# Editing a nanobody against a Gilliamella HigA antidote protein

The target was a HigA-family addiction module antidote protein from Gilliamella, possibly a single domain of it.

Target sequence: MIIGAFMEMFNPSHPGEILLDEVLPNTLNMTITDFAKHLGFSRETISRVLHGKAPISPTLAWRLELAGISTARMWLSLQSQYDLWQIKHKSNQPEIIRLVPCIDEDEDILRIAEDRLRNPGKIIEVNVDDL

Starting nanobody (VHH), numbered sequentially along the chain: QVKLQQSGGGLVQPGGSLRLSCAASESISDLNIMGWYRQAPGNQRELVATILNDSIPNYADSVKGRFTISRDNAKNTVYLQMNNLEPGDTAVYYCNLKVLSASIKFVDYWGQGTQVTVSS

A model of the two together, with the target as the first chain:
Amino acid sequence: MIIGAFMEMFNPSHPGEILLDEVLPNTLNMTITDFAKHLGFSRETISRVLHGKAPISPTLAWRLELAGISTARMWLSLQSQYDLWQIKHKSNQPEIIRLVPCIDEDEDILRIAEDRLRNPGKIIEVNVDDL
Amino acid sequence: QVKLQQSGGGLVQPGGSLRLSCAASESISDLNIMGWYRQAPGNQRELVATILNDSIPNYADSVKGRFTISRDNAKNTVYLQMNNLEPGDTAVYYCNLKVLSASIKFVDYWGQGTQVTVSS
């Protein structure tokens, strides 16, 4: 598992691109057409996923597992991580006010770190919402 | 950060056998591809064999039926059993590991290389 890029430089690729770029050509040695046929999908459906234009559905994830290509759980997890990152980093987001107390007591550490980056030599409070 | 430590290799007569080993320094539980590549002087590095997780091997045509890739996940180790070796198999053999990064892309790790020489 990779940790170093997790904090700030994490910008995930669409998980379908793993299949297109690495699994099909280097491990399975299959064309998109043959792969789609094997999984019982149209070529167009699979091509959209492989090029990042459609998500890996639960049905596709299950058929990947049946074909021996990791687990459905892994594929769905990757898709969810990708989708969540895309949503978090959209520029046009509503402001959501917390309804429950923050359970992470390390929020002060994050505030102090950001303050030090902005205002060397001074300490200011940085709310999680300001991130 | 994963380090790959190769062992095996050496000098063998045509028709002989060798077994290469490659141990990863860390446990790998997600989707990953381990494999072996080789490079002879003056040539590009070429795929010899790969294995997806521990189930789906793939072989270059030139080694099918003679080489077998396998893994021991408890030891984080991949093996290449090379039988009926030919002078054309002479090369430096490199272990390769592809693991997913936090950006959902494969990152390649390479072993140090080991010389296999088939004397004729």

All structures and binding outcomes here were computed, not measured.

## 1. S101P

The first mutant carried S101P in the binder's CDR3, where the serine had no stable contact with the target. The predicted effect was strongly negative, and the starting design remained the parent sequence. No reliable binding mode emerged. Proline restricts the backbone and may have distorted the loop that held neighbouring contact residues.

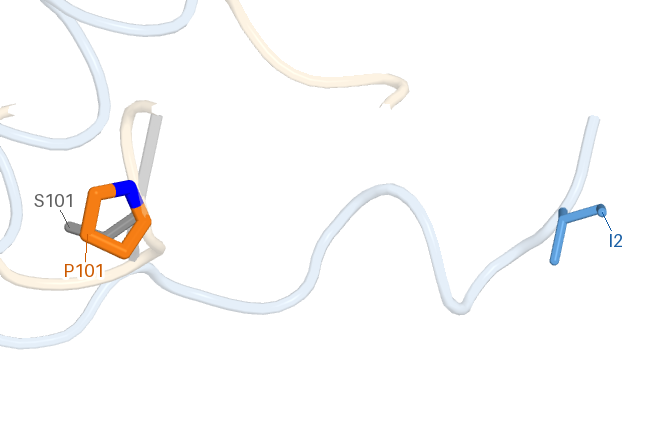
S101P near target I2, with the old side chain gray, the new one orange and target residues blue. In every panel, a dashed line is a polar contact in that particular model; the description keeps to bonds found in a majority of the models.

## 2. L52N

L52N replaced a CDR2 leucine that rested against target T27 and I69. This had a strongly negative predicted effect and was discarded. The mutant could not be placed with confidence, perhaps because a polar amide was a poor substitute in a nonpolar contact.

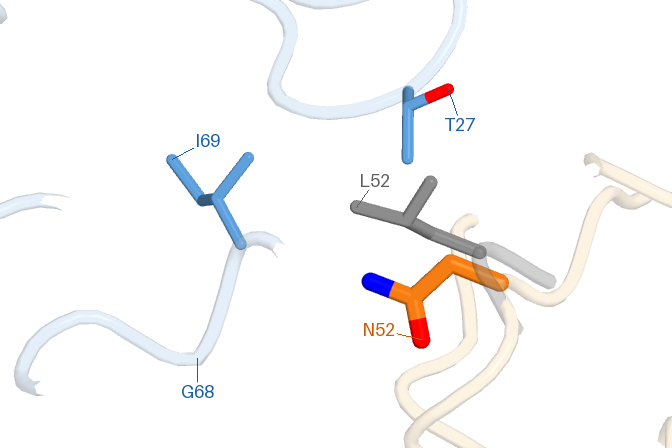
L52N laid onto the earlier design's pose, with target T27, G68 and I69.

## 3. L52Q

L52Q put a longer amide in place of the same leucine beside target T27 and I69. The predicted effect was again strongly negative, so leucine stayed. Here too the complex was uncertain. Both amides failing suggested that polarity mattered more than reach.

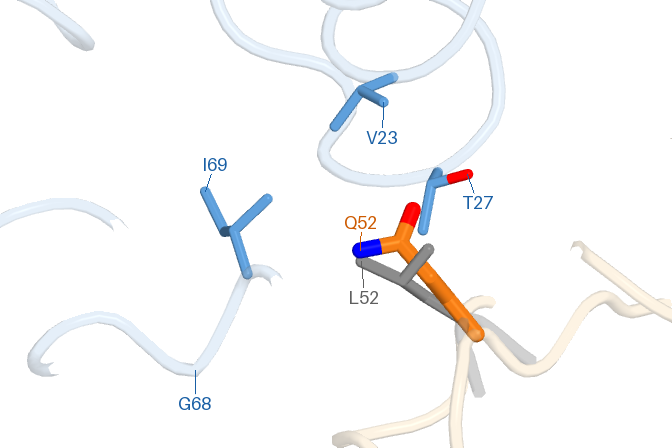
L52Q laid onto the earlier design's pose, with target V23, T27, G68 and I69.

## 4. I104N

I104N changed a CDR3 isoleucine that lay against target P12, P15, I18 and L78. The predicted effect was positive, and this mutant became the parent sequence. N104 touched target S13 and I18 and hydrogen-bonded to the S13 backbone. Satisfying an exposed backbone group probably outweighed the lost hydrophobic contact.

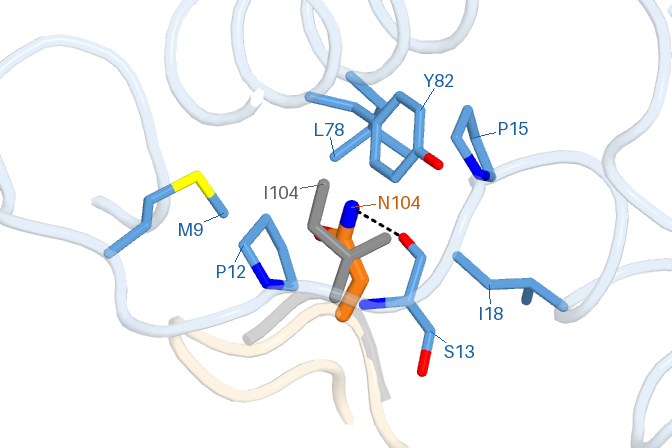
I104N among target P12, S13, P15, I18 and L78.

## 5. I33T, I56K and F106Y

Three binder edits came together: I33T in CDR1, I56K in CDR2 and F106Y in CDR3. I33 had grazed target E22 and T27, I56 had contacted L28 and G68, and F106 had covered I18 and E22. Their joint predicted effect was strongly negative, and none was kept. No dependable pose was found. Each edit added polarity to a nonpolar side chain, but none could be blamed individually.

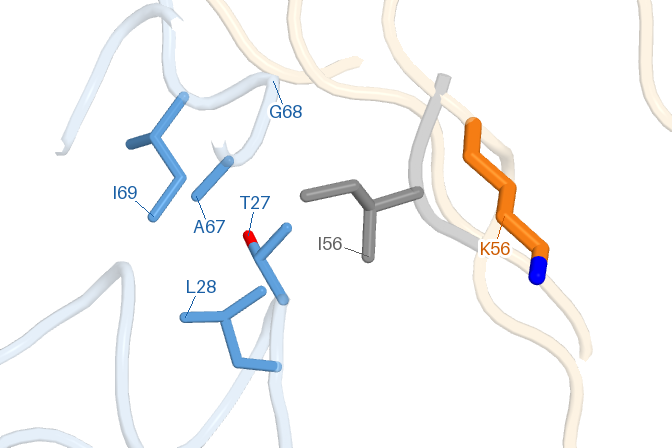
I56K beside target T27, L28, A67, G68 and I69.

## 6. D30Y, N58Y and F106R

This mutant combined D30Y, N58Y and F106R. In the binder, D30 (CDR1) had no lasting contact, N58 (CDR2) hydrogen-bonded to the target's N26 backbone and touched T27, and F106 met target I18 and E22. The predicted effect was negative, leaving the parent sequence unchanged.

The pose shifted. Y30 reached target G4, Y58 lay along T27, L28 and N29, and R106 formed salt bridges with D21 and E22. These gains apparently did not repay the losses, which included the hydrogen bond from N58 and the backbone bond between binder S103 and target S13.

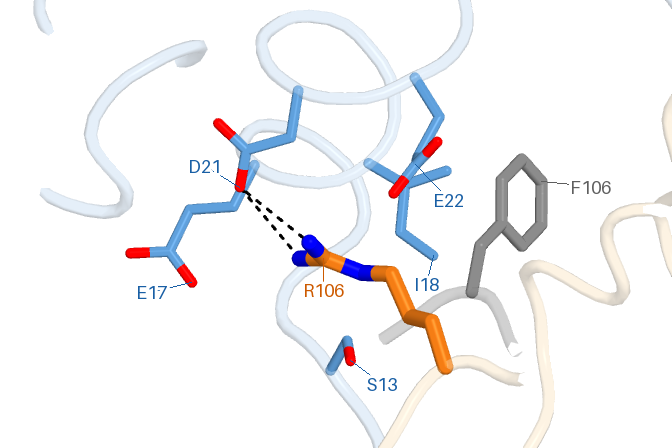
F106R near target I18, D21 and E22, with the old binder laid onto the new pose.

## 7. S103N

S103N altered a CDR3 serine whose backbone hydrogen-bonded to that of target S13. The predicted effect was neutral, and serine was retained. N103 made the same bond, while binder I33 gained contact with target E22. A bond between backbones can plausibly survive a change of side chain.

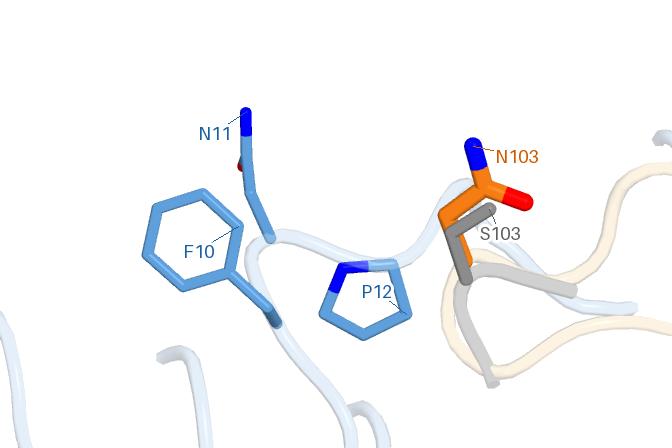
S103N beside target F10, N11 and P12.

## 8. I33Q, T50S and N58Y

I33Q, T50S and N58Y were made together. Binder I33 had lightly touched target E22 and T27, T50 (CDR2) had brushed N26 and T27, and N58 had bonded to the N26 backbone. A strongly negative predicted effect ruled the set out.

Q33 hydrogen-bonded to target T27 and S50 to the N26 backbone, while Y58 contacted T27 and N29. However, N58's bond was gone, binder L52 left target I69, and binder I56 left L28. Disturbed CDR2 packing may have contributed. N58Y appeared in both this mutant and mutant 6 but was never tested alone.

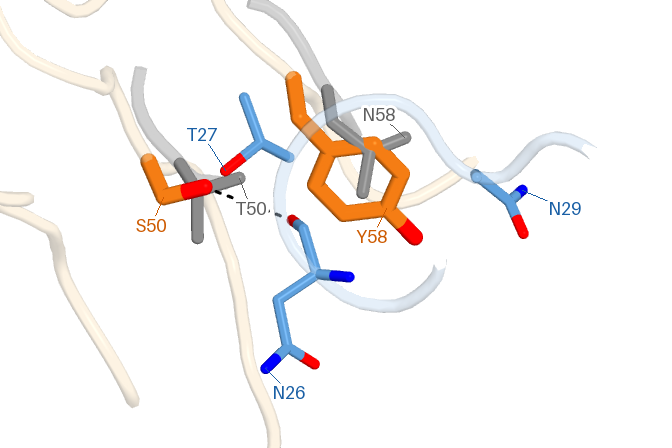
N58Y and T50S with target N26, T27 and N29.

## 9. L100Y

L100Y enlarged a CDR3 leucine that sat against target I18. The predicted effect proved strongly negative, and the edit was dropped. The complex was no longer modelled reliably, possibly because the site could not accommodate a rigid ring and its hydroxyl.

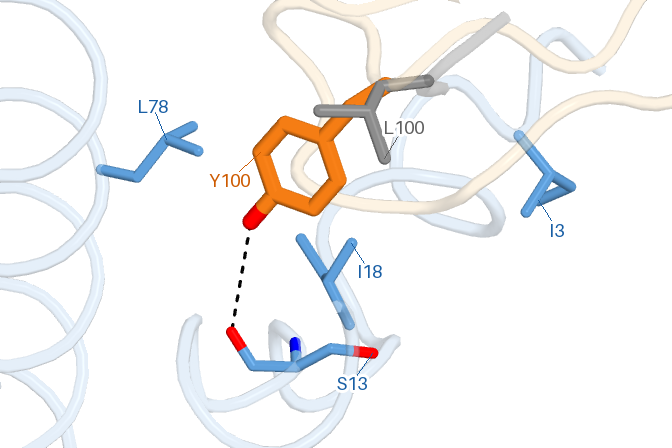
L100Y among target I3, S13, I18 and L78.

## 10. D30E

D30E lengthened a CDR1 aspartate that had no consistent target partner. The predicted effect was negligible, so the parent sequence stood. E30 formed a salt bridge with target R73 and touched M74. An exposed ion pair may gain little over the same charges surrounded by water.

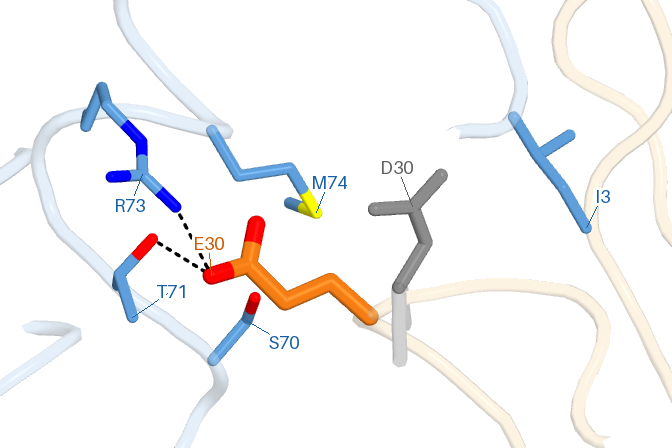
D30E near target S70, T71, R73 and M74.

## 11. A102R

A102R replaced a CDR3 alanine in faint contact with target M7, M9 and P12. With a neutral predicted effect, it was not carried forward. R102 lay against target M7 and F10 and made a backbone hydrogen bond with F10, to whose backbone binder S103 also bonded. The added contacts did not explain the unchanged outcome.

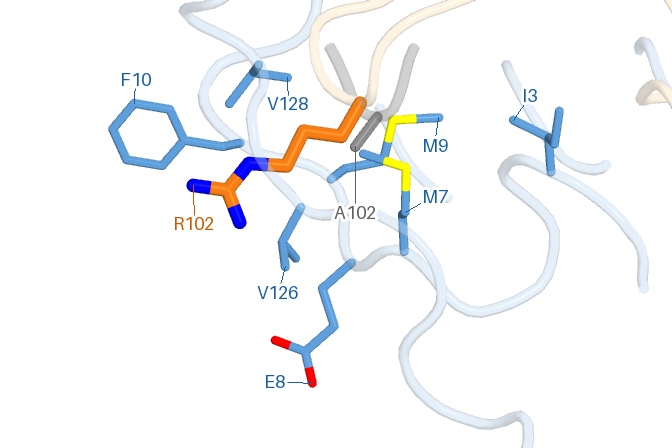
A102R beside target M7, E8, M9 and F10.

## 12. L31F

L31F exchanged a CDR1 leucine that contacted target S70, M74 and W75. Its predicted effect was positive, making this mutant the parent sequence. F31 kept those partners and reached target I18, probably filling the largely hydrophobic site more fully. Binder E26, S27 and S29 also engaged target I3, the serines through backbone hydrogen bonds, while binder L52 lost target I69.

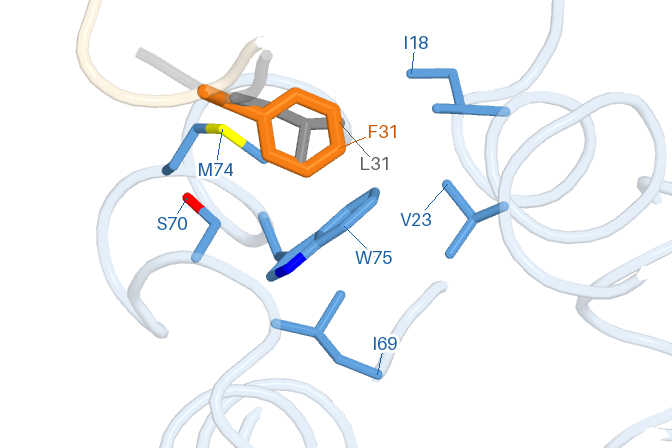
L31F among target I18, V23, I69, S70, M74 and W75.

## 13. N104R

N104R replaced the CDR3 asparagine that touched target P12, S13 and I18 and bonded to the S13 backbone. The predicted effect was strongly negative, and asparagine stayed. No trustworthy pose remained. Since both isoleucine and asparagine had fitted here, arginine was probably too long or its charge too hard to bury.

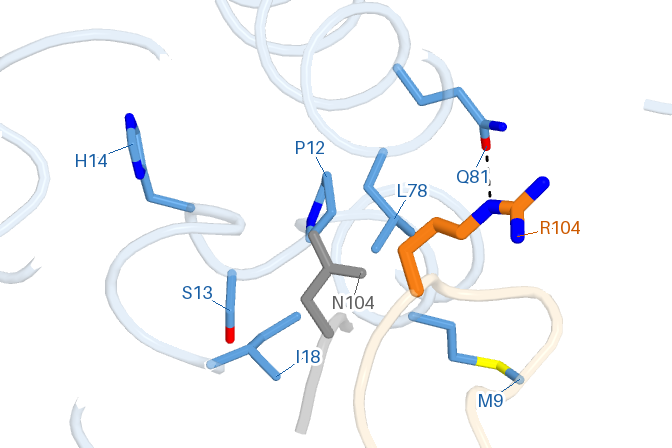
N104R near target P12, S13, H14, I18 and L78.

## 14. F106L

F106L removed the CDR3 ring that covered target I18 and E22. This edit had a negative predicted effect and was set aside. L106 retained only E22, suggesting that the ring was needed to reach I18. Elsewhere, the contacts with target I3 disappeared, although binder F31, L52 and S55 gained contacts with target V23, I69 and G68, respectively.

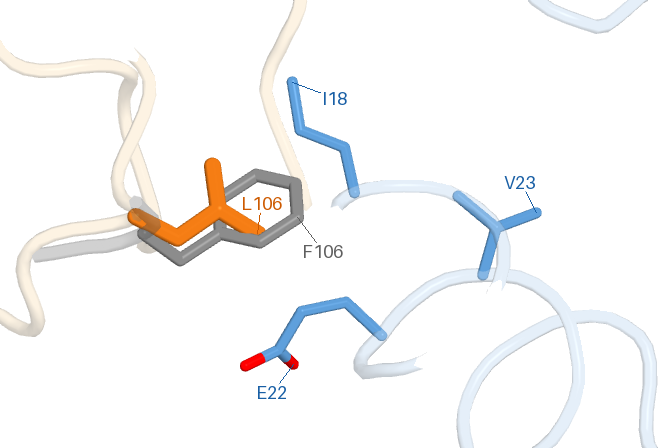
F106L beside target I18, E22 and V23.

## 15. D54T, S101G and S103G

This mutant joined D54T in CDR2 with S101G and S103G in CDR3. Binder D54 and S101 had no persistent contacts, whereas S103 hydrogen-bonded to the backbones of target F10 and S13. The predicted effect was positive, and all three edits entered the parent sequence.

T54 sat against target G68 and hydrogen-bonded to its backbone. G101 remained unengaged, and G103 kept the S13 bond. Binder I33 gained target T27 and binder L100 gained M74, while the I3 contacts were lost, so those seemed dispensable. The new CDR2 bond or greater freedom in CDR3 could have helped, but the edits were not separated.

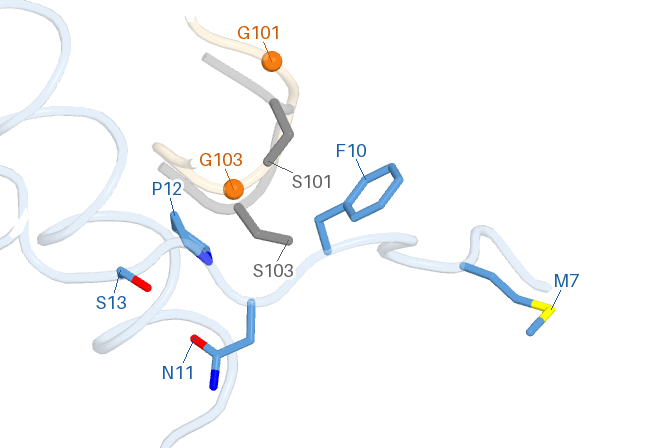
S103G and S101G near target F10, N11, P12 and S13.

## 16. F31H

F31H swapped the CDR1 phenylalanine, by then resting on target S70 and M74, for histidine. The predicted effect was strongly negative, so phenylalanine was kept. The mutant's placement was uncertain. Leucine and phenylalanine had both been accepted here, which suggested that hydrophobicity mattered more than having a ring.

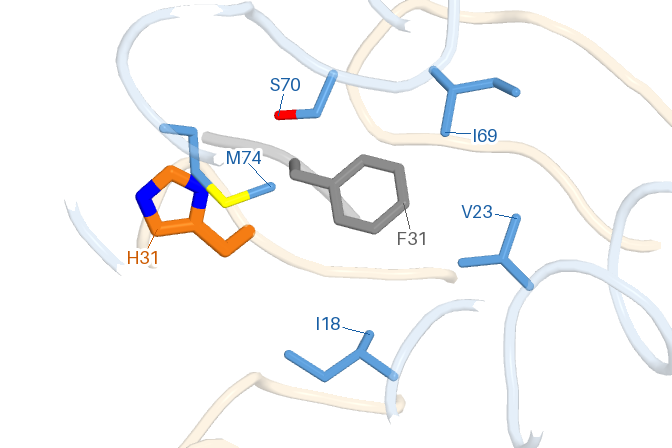
F31H among target I18, V23, I69, S70 and M74.

## The final design and what the target wants

Mutant 15 was the best overall, carrying L31F, D54T, S101G, S103G and I104N. Its interface was modelled with confidence, and its predicted binding was far better than that of the starting design.

Final sequence: QVKLQQSGGGLVQPGGSLRLSCAASESISDFNIMGWYRQAPGNQRELVATILNTSIPNYADSVKGRFTISRDNAKNTVYLQMNNLEPGDTAVYYCNLKVLGAGNKFVDYWGQGTQVTVSS

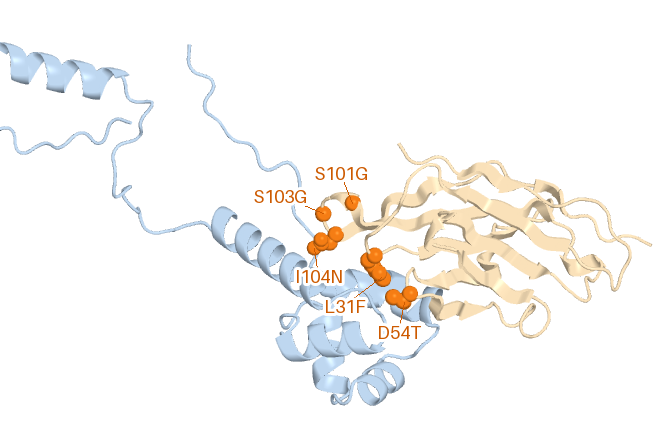
The final complex, with the target pale blue, the binder pale orange and the side chains that differ from the start as orange spheres.

The predictions favored hydrophobic binder side chains at four positions: F31 against target S70 and M74, L52 against T27, L100 against I18 and M74, and F106 across I18 and E22. They also favored compact residues that hydrogen-bonded to the target's backbone: N104 and G103 to S13, T54 to G68, and T50 and N58 to N26. Of these, only N104 was shown to help on its own.

The predictions argued against amides at binder position 52, histidine at 31, tyrosine at 100, proline at 101, arginine at 104 and leucine at 106. Longer charged side chains at 30 and 102 added contacts without predicted benefit. Overall, the models favored preserving the hydrophobic contacts and pairing the target's exposed backbone with small residues.